Tuning a nanobody against a PucR helix-turn-helix domain

The starting design is a 120-residue nanobody that lies against the helices of its target, a PucR C-terminal helix-turn-helix domain-containing protein from Lactobacillaceae.

Target sequence: MKKLSRVQDSRLYPEEMDQLLENHEMFETIREFFRQNESVKKTSQALITHPNTVRYRLEMIYKRTGLDYRLTNDKFLIYIAFIKKLLAKVNNE

Starting nanobody: QVQLQESGGGLVQAGGSLRLSCAASGSISSILSMGWYRQAPGKQRELVAAINRRGKASYANSVKGRFTISRDNAANTVYLQMNSLKPEDTAVYYCNVDASLSSSSFRDYWGQGTQVTVSS

Computed backbone of the complex, before any changes:
């Protein structure tokens, strides 16, 4: 869905989010975090990894982009970046 | 590869100040963020502060207003100014660098750690 990506260009969220989402493990962690209603425990179980690894990856978002995944506004921007990336993958397949 | 040199720790009275520094060398153009984690005995390592390539600083809630992170781009060095120190800030502080290896791959580099001890 190229029009969504144009409307949701880096002006809405830090461009560093796009770089993060190129990493498979970051993409899957963000995907599962939202699918599991922001439960670190359930996310780590779904990814078959330690909860500390999930916390570290979520903190990576904060230290790279400044978006704090614990704040409502910032979660919204993280999710917008994720949806944009997800739609780009679907359109390329 | 990125190499890190930390300095600045020590013993200080509550209410005092310390300044940590961390100089990066090697593949410095790949660095995406620099910052500090800390670990107290029996606790998990936690993010303290970080600064990204664009100069955006991020802080743990427990240190906001007391700690300031800054970067000297010419020296590839970050500084953590720690003011109004509390005994709860006692920990080993680790410099951390997050670097790009490729378009989709990253690597963390860690310093050896420096002890900060705040006596009451």
């Amino acid at each position: 869905m190229k029009k969504l990506s144009r409307v949701q260009d880096s002006r809405l969220y830090p461009e560093e989010m796009d770089q993060l989402l190129e990493n498979h493990e970051m993409f899957e962690t963000i995907r599962e975090f939202f699918r599991q209603n922001e439960s670190v425990k359930k996310t780590s179980q779904a990814l078959i990894t330690h909860p500390n690894t999930v916390r570290y990856r979520l903190e990576m978002i904060y230290k790279r982009t400044g978006l704090d995944y614990r704040l409502t506004n910032d979660k919204f921007l993280i999710y917008i970046a994720f949806i944009k990336k997800l739609l780009a993958k679907v359109n390329n397949e | 590869q990125v190499q890190l040199q930390e300095s600045g720790g020590g013993l200080v009275q509550a209410g005092g100040s310390l300044r940590l520094s961390c100089a990066a060398s090697g593949s410095i153009s790949s660095i995406l963020s620099m910052g500090w984690y800390r670990q107290a005995p029996g606790k998990q390592r936690e993010l303290v502060a970080a600064i990204n390539r664009r100069g955006k600083a991020s802080y743990a809630n427990s240190v906001k207003g007391r700690f300031t992170i800054s970067r000297d781009n010419a020296a590839n060095t970050v500084y953590l100014q720690m003011n109004s120190l509390k005994p709860e800030d006692t920990a080993v502080y680790y410099c951390n660098v997050d670097a790009s290896l490729s378009s989709s791959s990253f690597r963390d580099y860690w310093g050896q750690g420096t002890q900060v001890t705040v006596s009451s």

Numbering runs sequentially along each chain, without an antibody scheme. The nanobody's CDR2 loop follows the target from Tyr62 to Gly66, CDR3 reaches across Leu20, Asn23, Tyr56 and Met60, and both meet the positively charged pair Lys63 and Arg64. CDR1 and the framework add further contacts.

All structures and binding outcomes here are computed, and none has been tested at the bench. Each candidate is built from, and compared with, the best design so far, called the template.

1. D98E is predicted to strengthen binding, and becomes the template. In CDR3, Asp98 rests against the target's Met60 and Arg64 and forms a salt bridge with the latter. The longer Glu98 keeps both contacts but loses the bridge, while the nanobody's Tyr37 gains a hydrogen bond to target Lys63. That new bond may contribute, though the contacts do not clearly explain the gain.

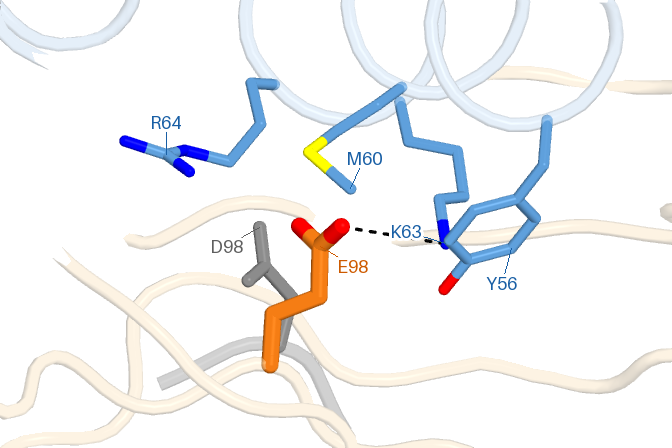
D98E beside target Tyr56, Met60, Lys63 and Arg64, with the old side chain gray, the new one orange and target residues blue. These views use one predicted model apiece and draw its polar contacts as dashes; some don't hold up in repeat predictions, and the text doesn't count them.

2. With F106W and D108E, both in CDR3, predicted affinity rises. Trp106 covers the target's Leu20, Asn23, Met26 and Met60, as phenylalanine does, and its larger ring also reaches Arg64. Glu108 keeps aspartate's hydrogen bond and packing with target Tyr56 and adds a salt bridge to Lys63, although the nanobody's Tyr37 loses touch with Tyr56. Either substitution could be responsible, and both carry forward.

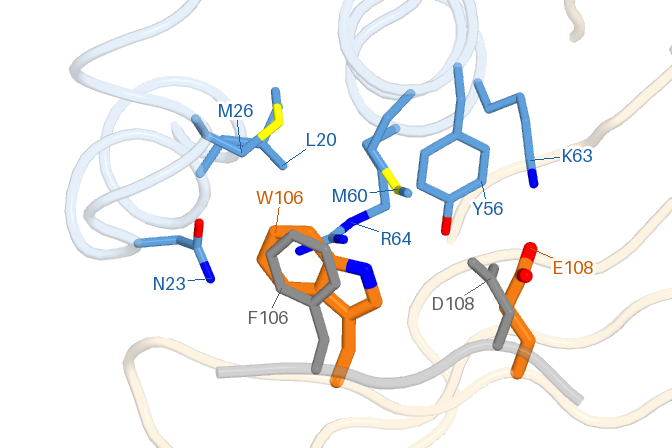
F106W and D108E among target residues including Leu20, Met26, Tyr56, Met60, Lys63 and Arg64.

3. L32I with N52S gives a far poorer predicted binder. In the template, Leu32 of CDR1 leans on the target's Arg64, and Asn52 of CDR2 hydrogen-bonds to that residue's backbone. Serine may be too short to make this bond, but the candidate has no reliable pose in which to check.

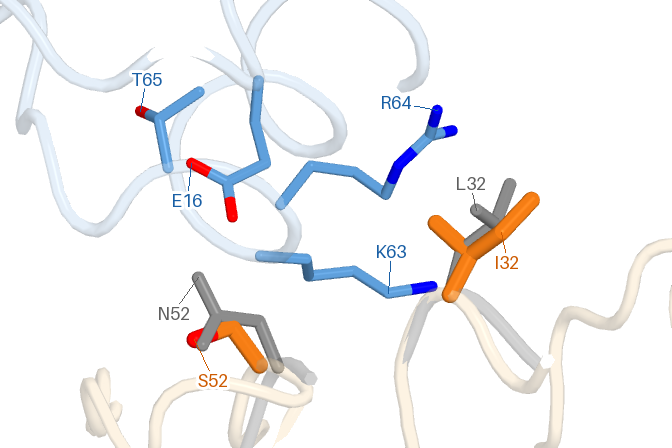
L32I and N52S laid onto the template's pose, near target Lys63 and Arg64.

4. S33V and E108V together are predicted to improve binding, and both enter the template. In CDR1, Ser33 only grazes the target's Lys63 and Arg64, whereas Val33 sits against them, plausibly suiting their long hydrocarbon stems. Val108 gives up glutamate's hydrogen bond and salt bridge but still lies against target Tyr56. The nanobody's Tyr37 returns to that ring, its Asn96 hydrogen-bonds to it, and its Leu47 meets target Tyr62. Better packing seems to outweigh the lost polar contacts.

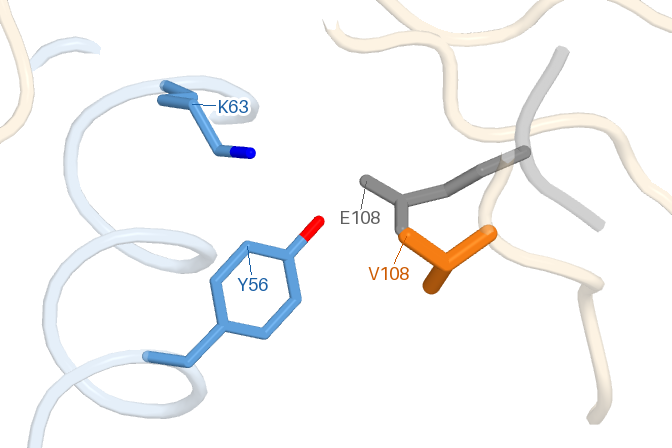
E108V next to target Tyr56 and Lys63.

5. Predicted affinity falls sharply with N52K and Y59T, both in CDR2, and no dependable pose emerges. The template's Asn52 both touches and hydrogen-bonds to target Arg64, where a long, positive lysine would probably fit badly. Tyr59 bonds to target Tyr62 through its backbone, which threonine could in principle still do, but the two effects cannot be separated.

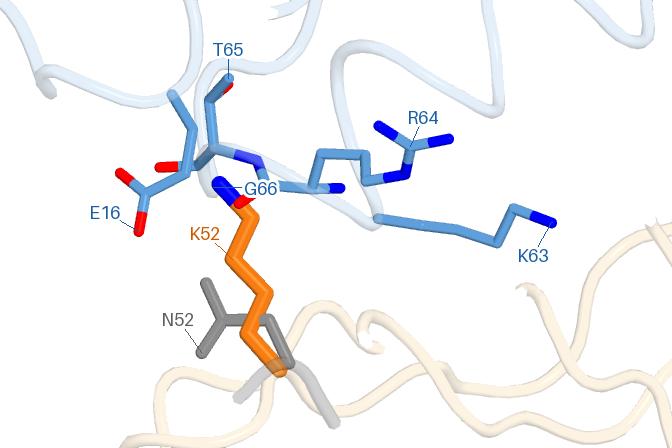
N52K laid onto the template's pose, near target Glu16, Lys63 and Arg64.

6. N52R plus E98Q is predicted to weaken binding greatly, leaving the pose uncertain. In the current template, Glu98 touches the target's Met60, hydrogen-bonds to Tyr56 and forms salt bridges with Lys63 and Arg64. Neutral glutamine cannot make such bridges, and arginine brings bulk and positive charge to Asn52's place beside target Arg64. Either could do the damage.

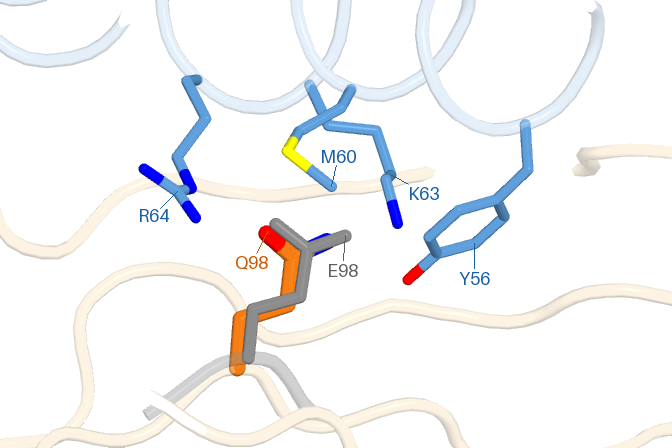
E98Q laid onto the template's pose, with target Tyr56, Met60, Lys63 and Arg64.

7. The S58P and S105V candidate is a poorer predicted binder. In CDR2, Pro58 touches the target's Tyr62, Lys63 and Gly66 but lacks serine's hydrogen bond to the Tyr62 backbone. Position 105, in CDR3, merely brushes target Asn23 as either residue. The nanobody's Asn52 and Arg54 gain polar contacts with target Glu16 and Glu15, respectively, while its Leu47 leaves Glu59. The missing hydrogen bond is a plausible cause, though it is not tested alone.

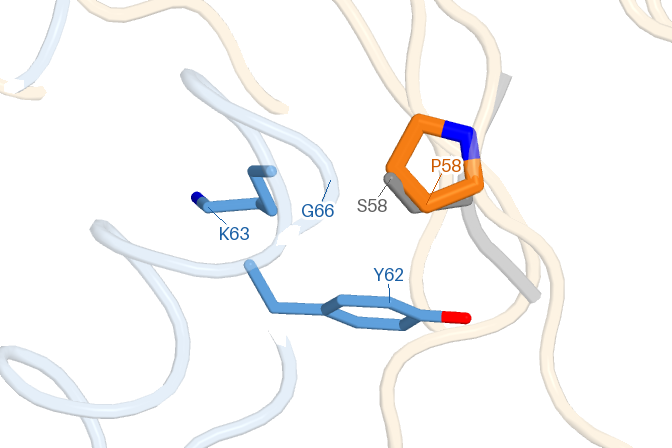
S58P against target Tyr62, Lys63 and Gly66.

8. Combining N52L and R54G is predicted to impair binding severely, and the nanobody cannot be placed with confidence. Leucine is close to asparagine in size, but its side chain cannot hydrogen-bond to the target's Arg64 backbone. Glycine removes the CDR2 side chain that forms a salt bridge with target Glu16.

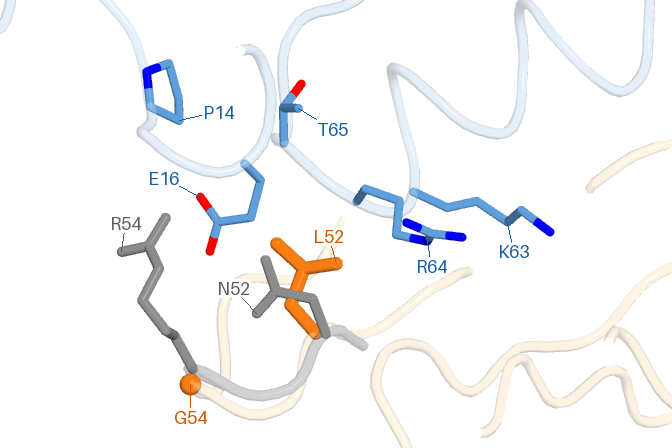
N52L and R54G laid onto the template's pose, near target Pro14, Glu16 and Arg64.

9. S103G makes predicted affinity fall steeply. Ser103 in CDR3 only skims the target's Gln19 and Glu22, and glycine makes no consistent contact. Elsewhere, the nanobody's Tyr37 and Asn52 lose their packing against target Lys63 and Arg64, respectively, while its Arg54 gains a salt bridge to Glu15. The local contacts hardly explain so large a drop; glycine may loosen the loop.

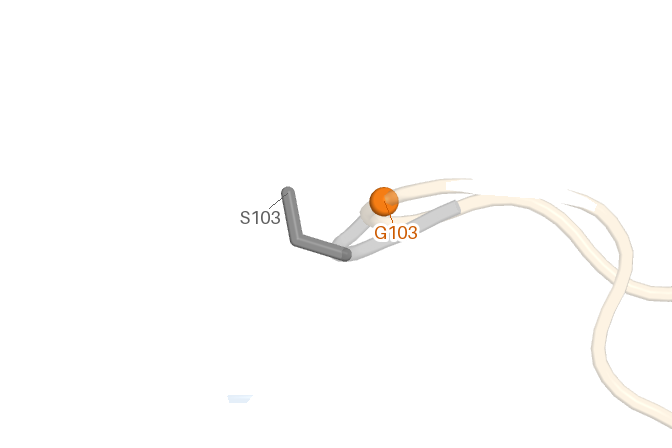
S103G, with no target residue close enough to be drawn.

10. Pairing L32I with N52Y yields a much poorer predicted binder, with no trustworthy pose. Both positions touch target Arg64 in the template. Isoleucine moves a branch closer to the backbone, while tyrosine replaces a small hydrogen-bonding amide with a large ring, probably the greater disruption.

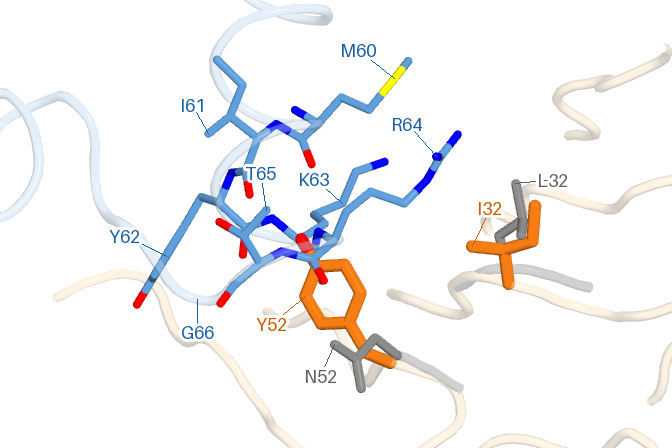
L32I and N52Y laid onto the template's pose, beside the target stretch from Met60 to Gly66.

11. N52D alone is predicted to weaken binding drastically, and the pose becomes unreliable. Aspartate has nearly the shape of asparagine but is negatively charged and lacks its hydrogen-bond donor. This suggests that Asn52 donates to the backbone carbonyl of target Arg64, and that shape alone is not enough.

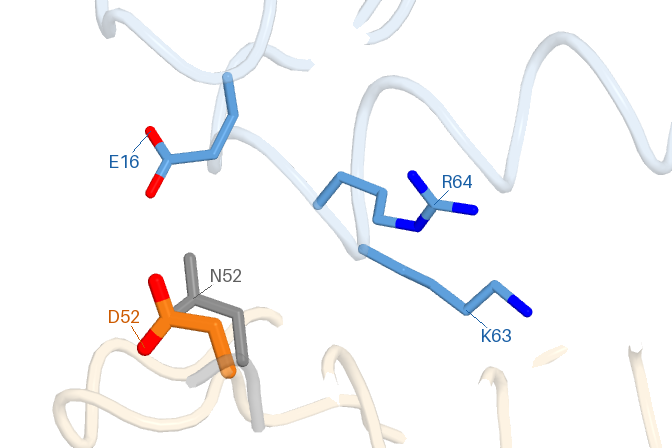
N52D laid onto the template's pose, with target Glu16, Lys63 and Arg64.

12. S104N leaves predicted affinity about the same, so the template stays. Like serine, Asn104 in CDR3 rests against target Glu22 and hydrogen-bonds through its backbone to Asn23. A backbone bond need not depend on the side chain, which may explain the tolerance.

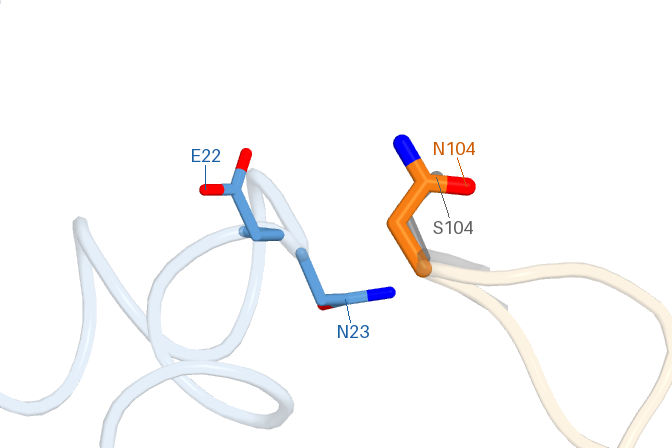
S104N beside target Glu22 and Asn23.

13. On its own, N52Y is predicted to impair binding heavily, again without a credible pose. Tyrosine is probably too large to reproduce asparagine's close approach to the target's Arg64 backbone. The loss in candidate 10 therefore does not require L32I.

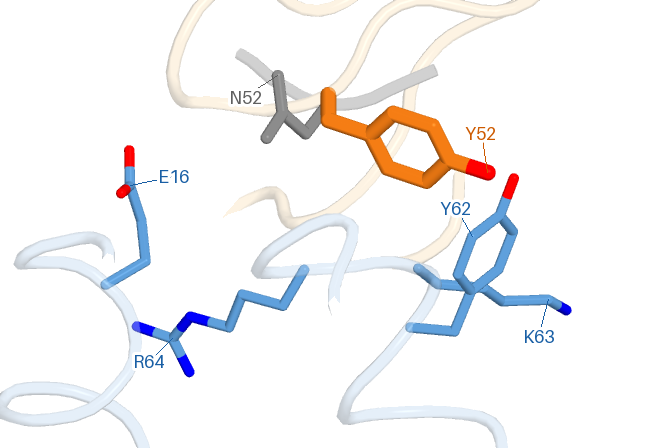
N52Y near target Glu16, Tyr62, Lys63 and Arg64.

14. R54Y is neither a better nor a poorer predicted binder to any clear degree, and is not kept. Arginine's salt bridge with target Glu16 gives way to a glancing tyrosine contact. The bridge seems dispensable, which points toward N52L in candidate 8, although glycine could have a cost of its own.

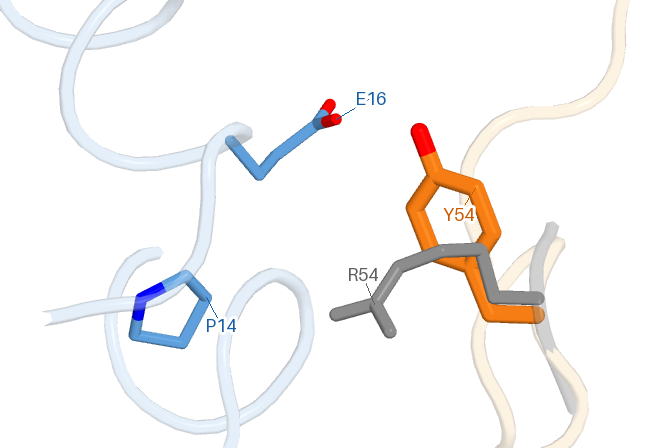
R54Y beside target Pro14 and Glu16.

15. With N52E and S104Y, predicted affinity falls a long way and the pose is unresolved. Glutamate, like aspartate, cannot donate a hydrogen bond to the target's Arg64 backbone. That fits the other results at position 52, and leaves open whether a bulky Tyr104 is tolerated beside target Glu22 and Asn23.

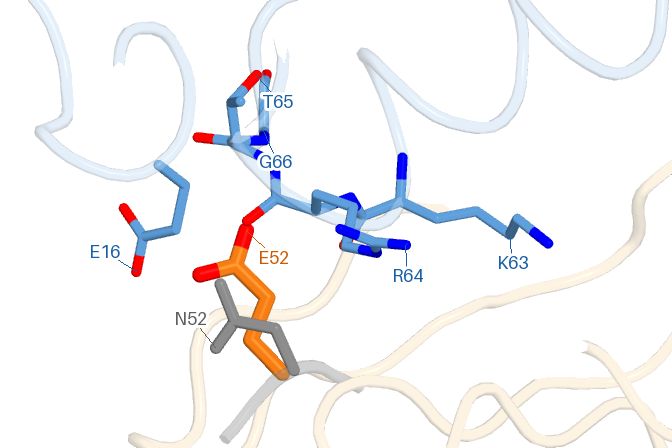
N52E laid onto the template's pose, near target Glu16, Lys63 and Arg64.

16. S58E with S105G is predicted to weaken binding substantially, and yields no convincing pose. Glutamate replaces the small hydroxyl that bonds to the target's Tyr62 backbone, while glycine replaces a serine only marginally in touch with Asn23. A lost bond or a looser CDR3 could be responsible. As in candidate 7, positions 58 and 105 change together.

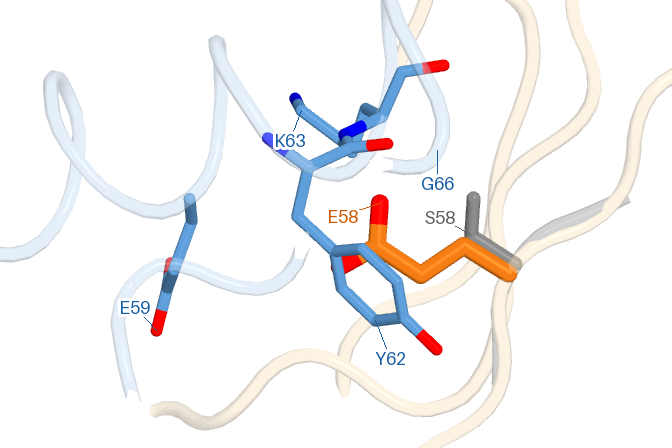
S58E laid onto the template's pose, among target Glu59, Tyr62, Lys63 and Gly66.

17. V33S and W106F, both returns to starting residues, leave predicted affinity essentially unchanged, and the template stands. Ser33 has little contact with the target's Lys63 and Arg64. Phe106 keeps Asn23, Met26 and Met60 but lets go of Leu20 and Arg64. The extra packing from valine and tryptophan thus appears optional, suggesting that the remaining substitutions, at positions 98 and 108, supply much of the overall gain.

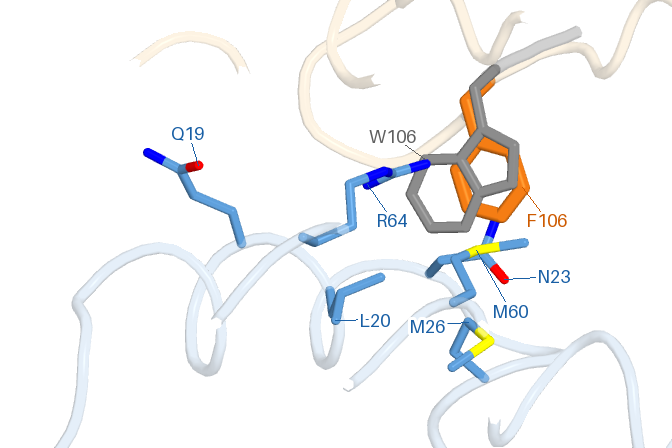
W106F among target Gln19, Leu20, Asn23, Met26, Met60 and Arg64.

The best design overall is candidate 4, which differs from the start by S33V, D98E, F106W and D108V. It is a far better predicted binder than the starting nanobody, and its interface is modelled with confidence.

Final nanobody: QVQLQESGGGLVQAGGSLRLSCAASGSISSILVMGWYRQAPGKQRELVAAINRRGKASYANSVKGRFTISRDNAANTVYLQMNSLKPEDTAVYYCNVEASLSSSSWRVYWGQGTQVTVSS

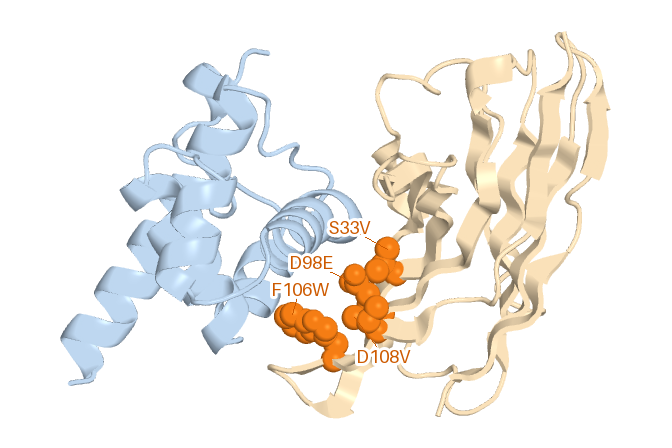
The whole final complex, with the target pale blue, the nanobody pale orange and side chains that differ from the start as orange spheres.

For this target, the predictions favor a binder that hydrogen-bonds to the backbone at Tyr62 and Arg64 while surrounding the side chains of Tyr56, Lys63 and Arg64. The clearest requirement is the short, neutral amide of the nanobody's Asn52: every candidate that replaces it is a far poorer predicted binder. Ser58 also looks worth keeping, though that evidence comes from paired substitutions.

In CDR3, the predictions favor glutamate at 98, facing the target's Lys63 and Arg64, and a compact hydrophobic valine at 108, against Tyr56. Nanobody residues Tyr37, Leu47, Asn96 and Trp110 complete this face. Position 106 takes an aromatic ring over target Met26 and Met60, and Trp106 with Val33 does about as well as Phe106 with Ser33. There is room for tyrosine at 54 and asparagine at 104. The changes to avoid are replacing Asn52, putting glycine at 103 despite its slight contact with the target, and, more tentatively, removing the hydroxyl at 58 or the charge at 98.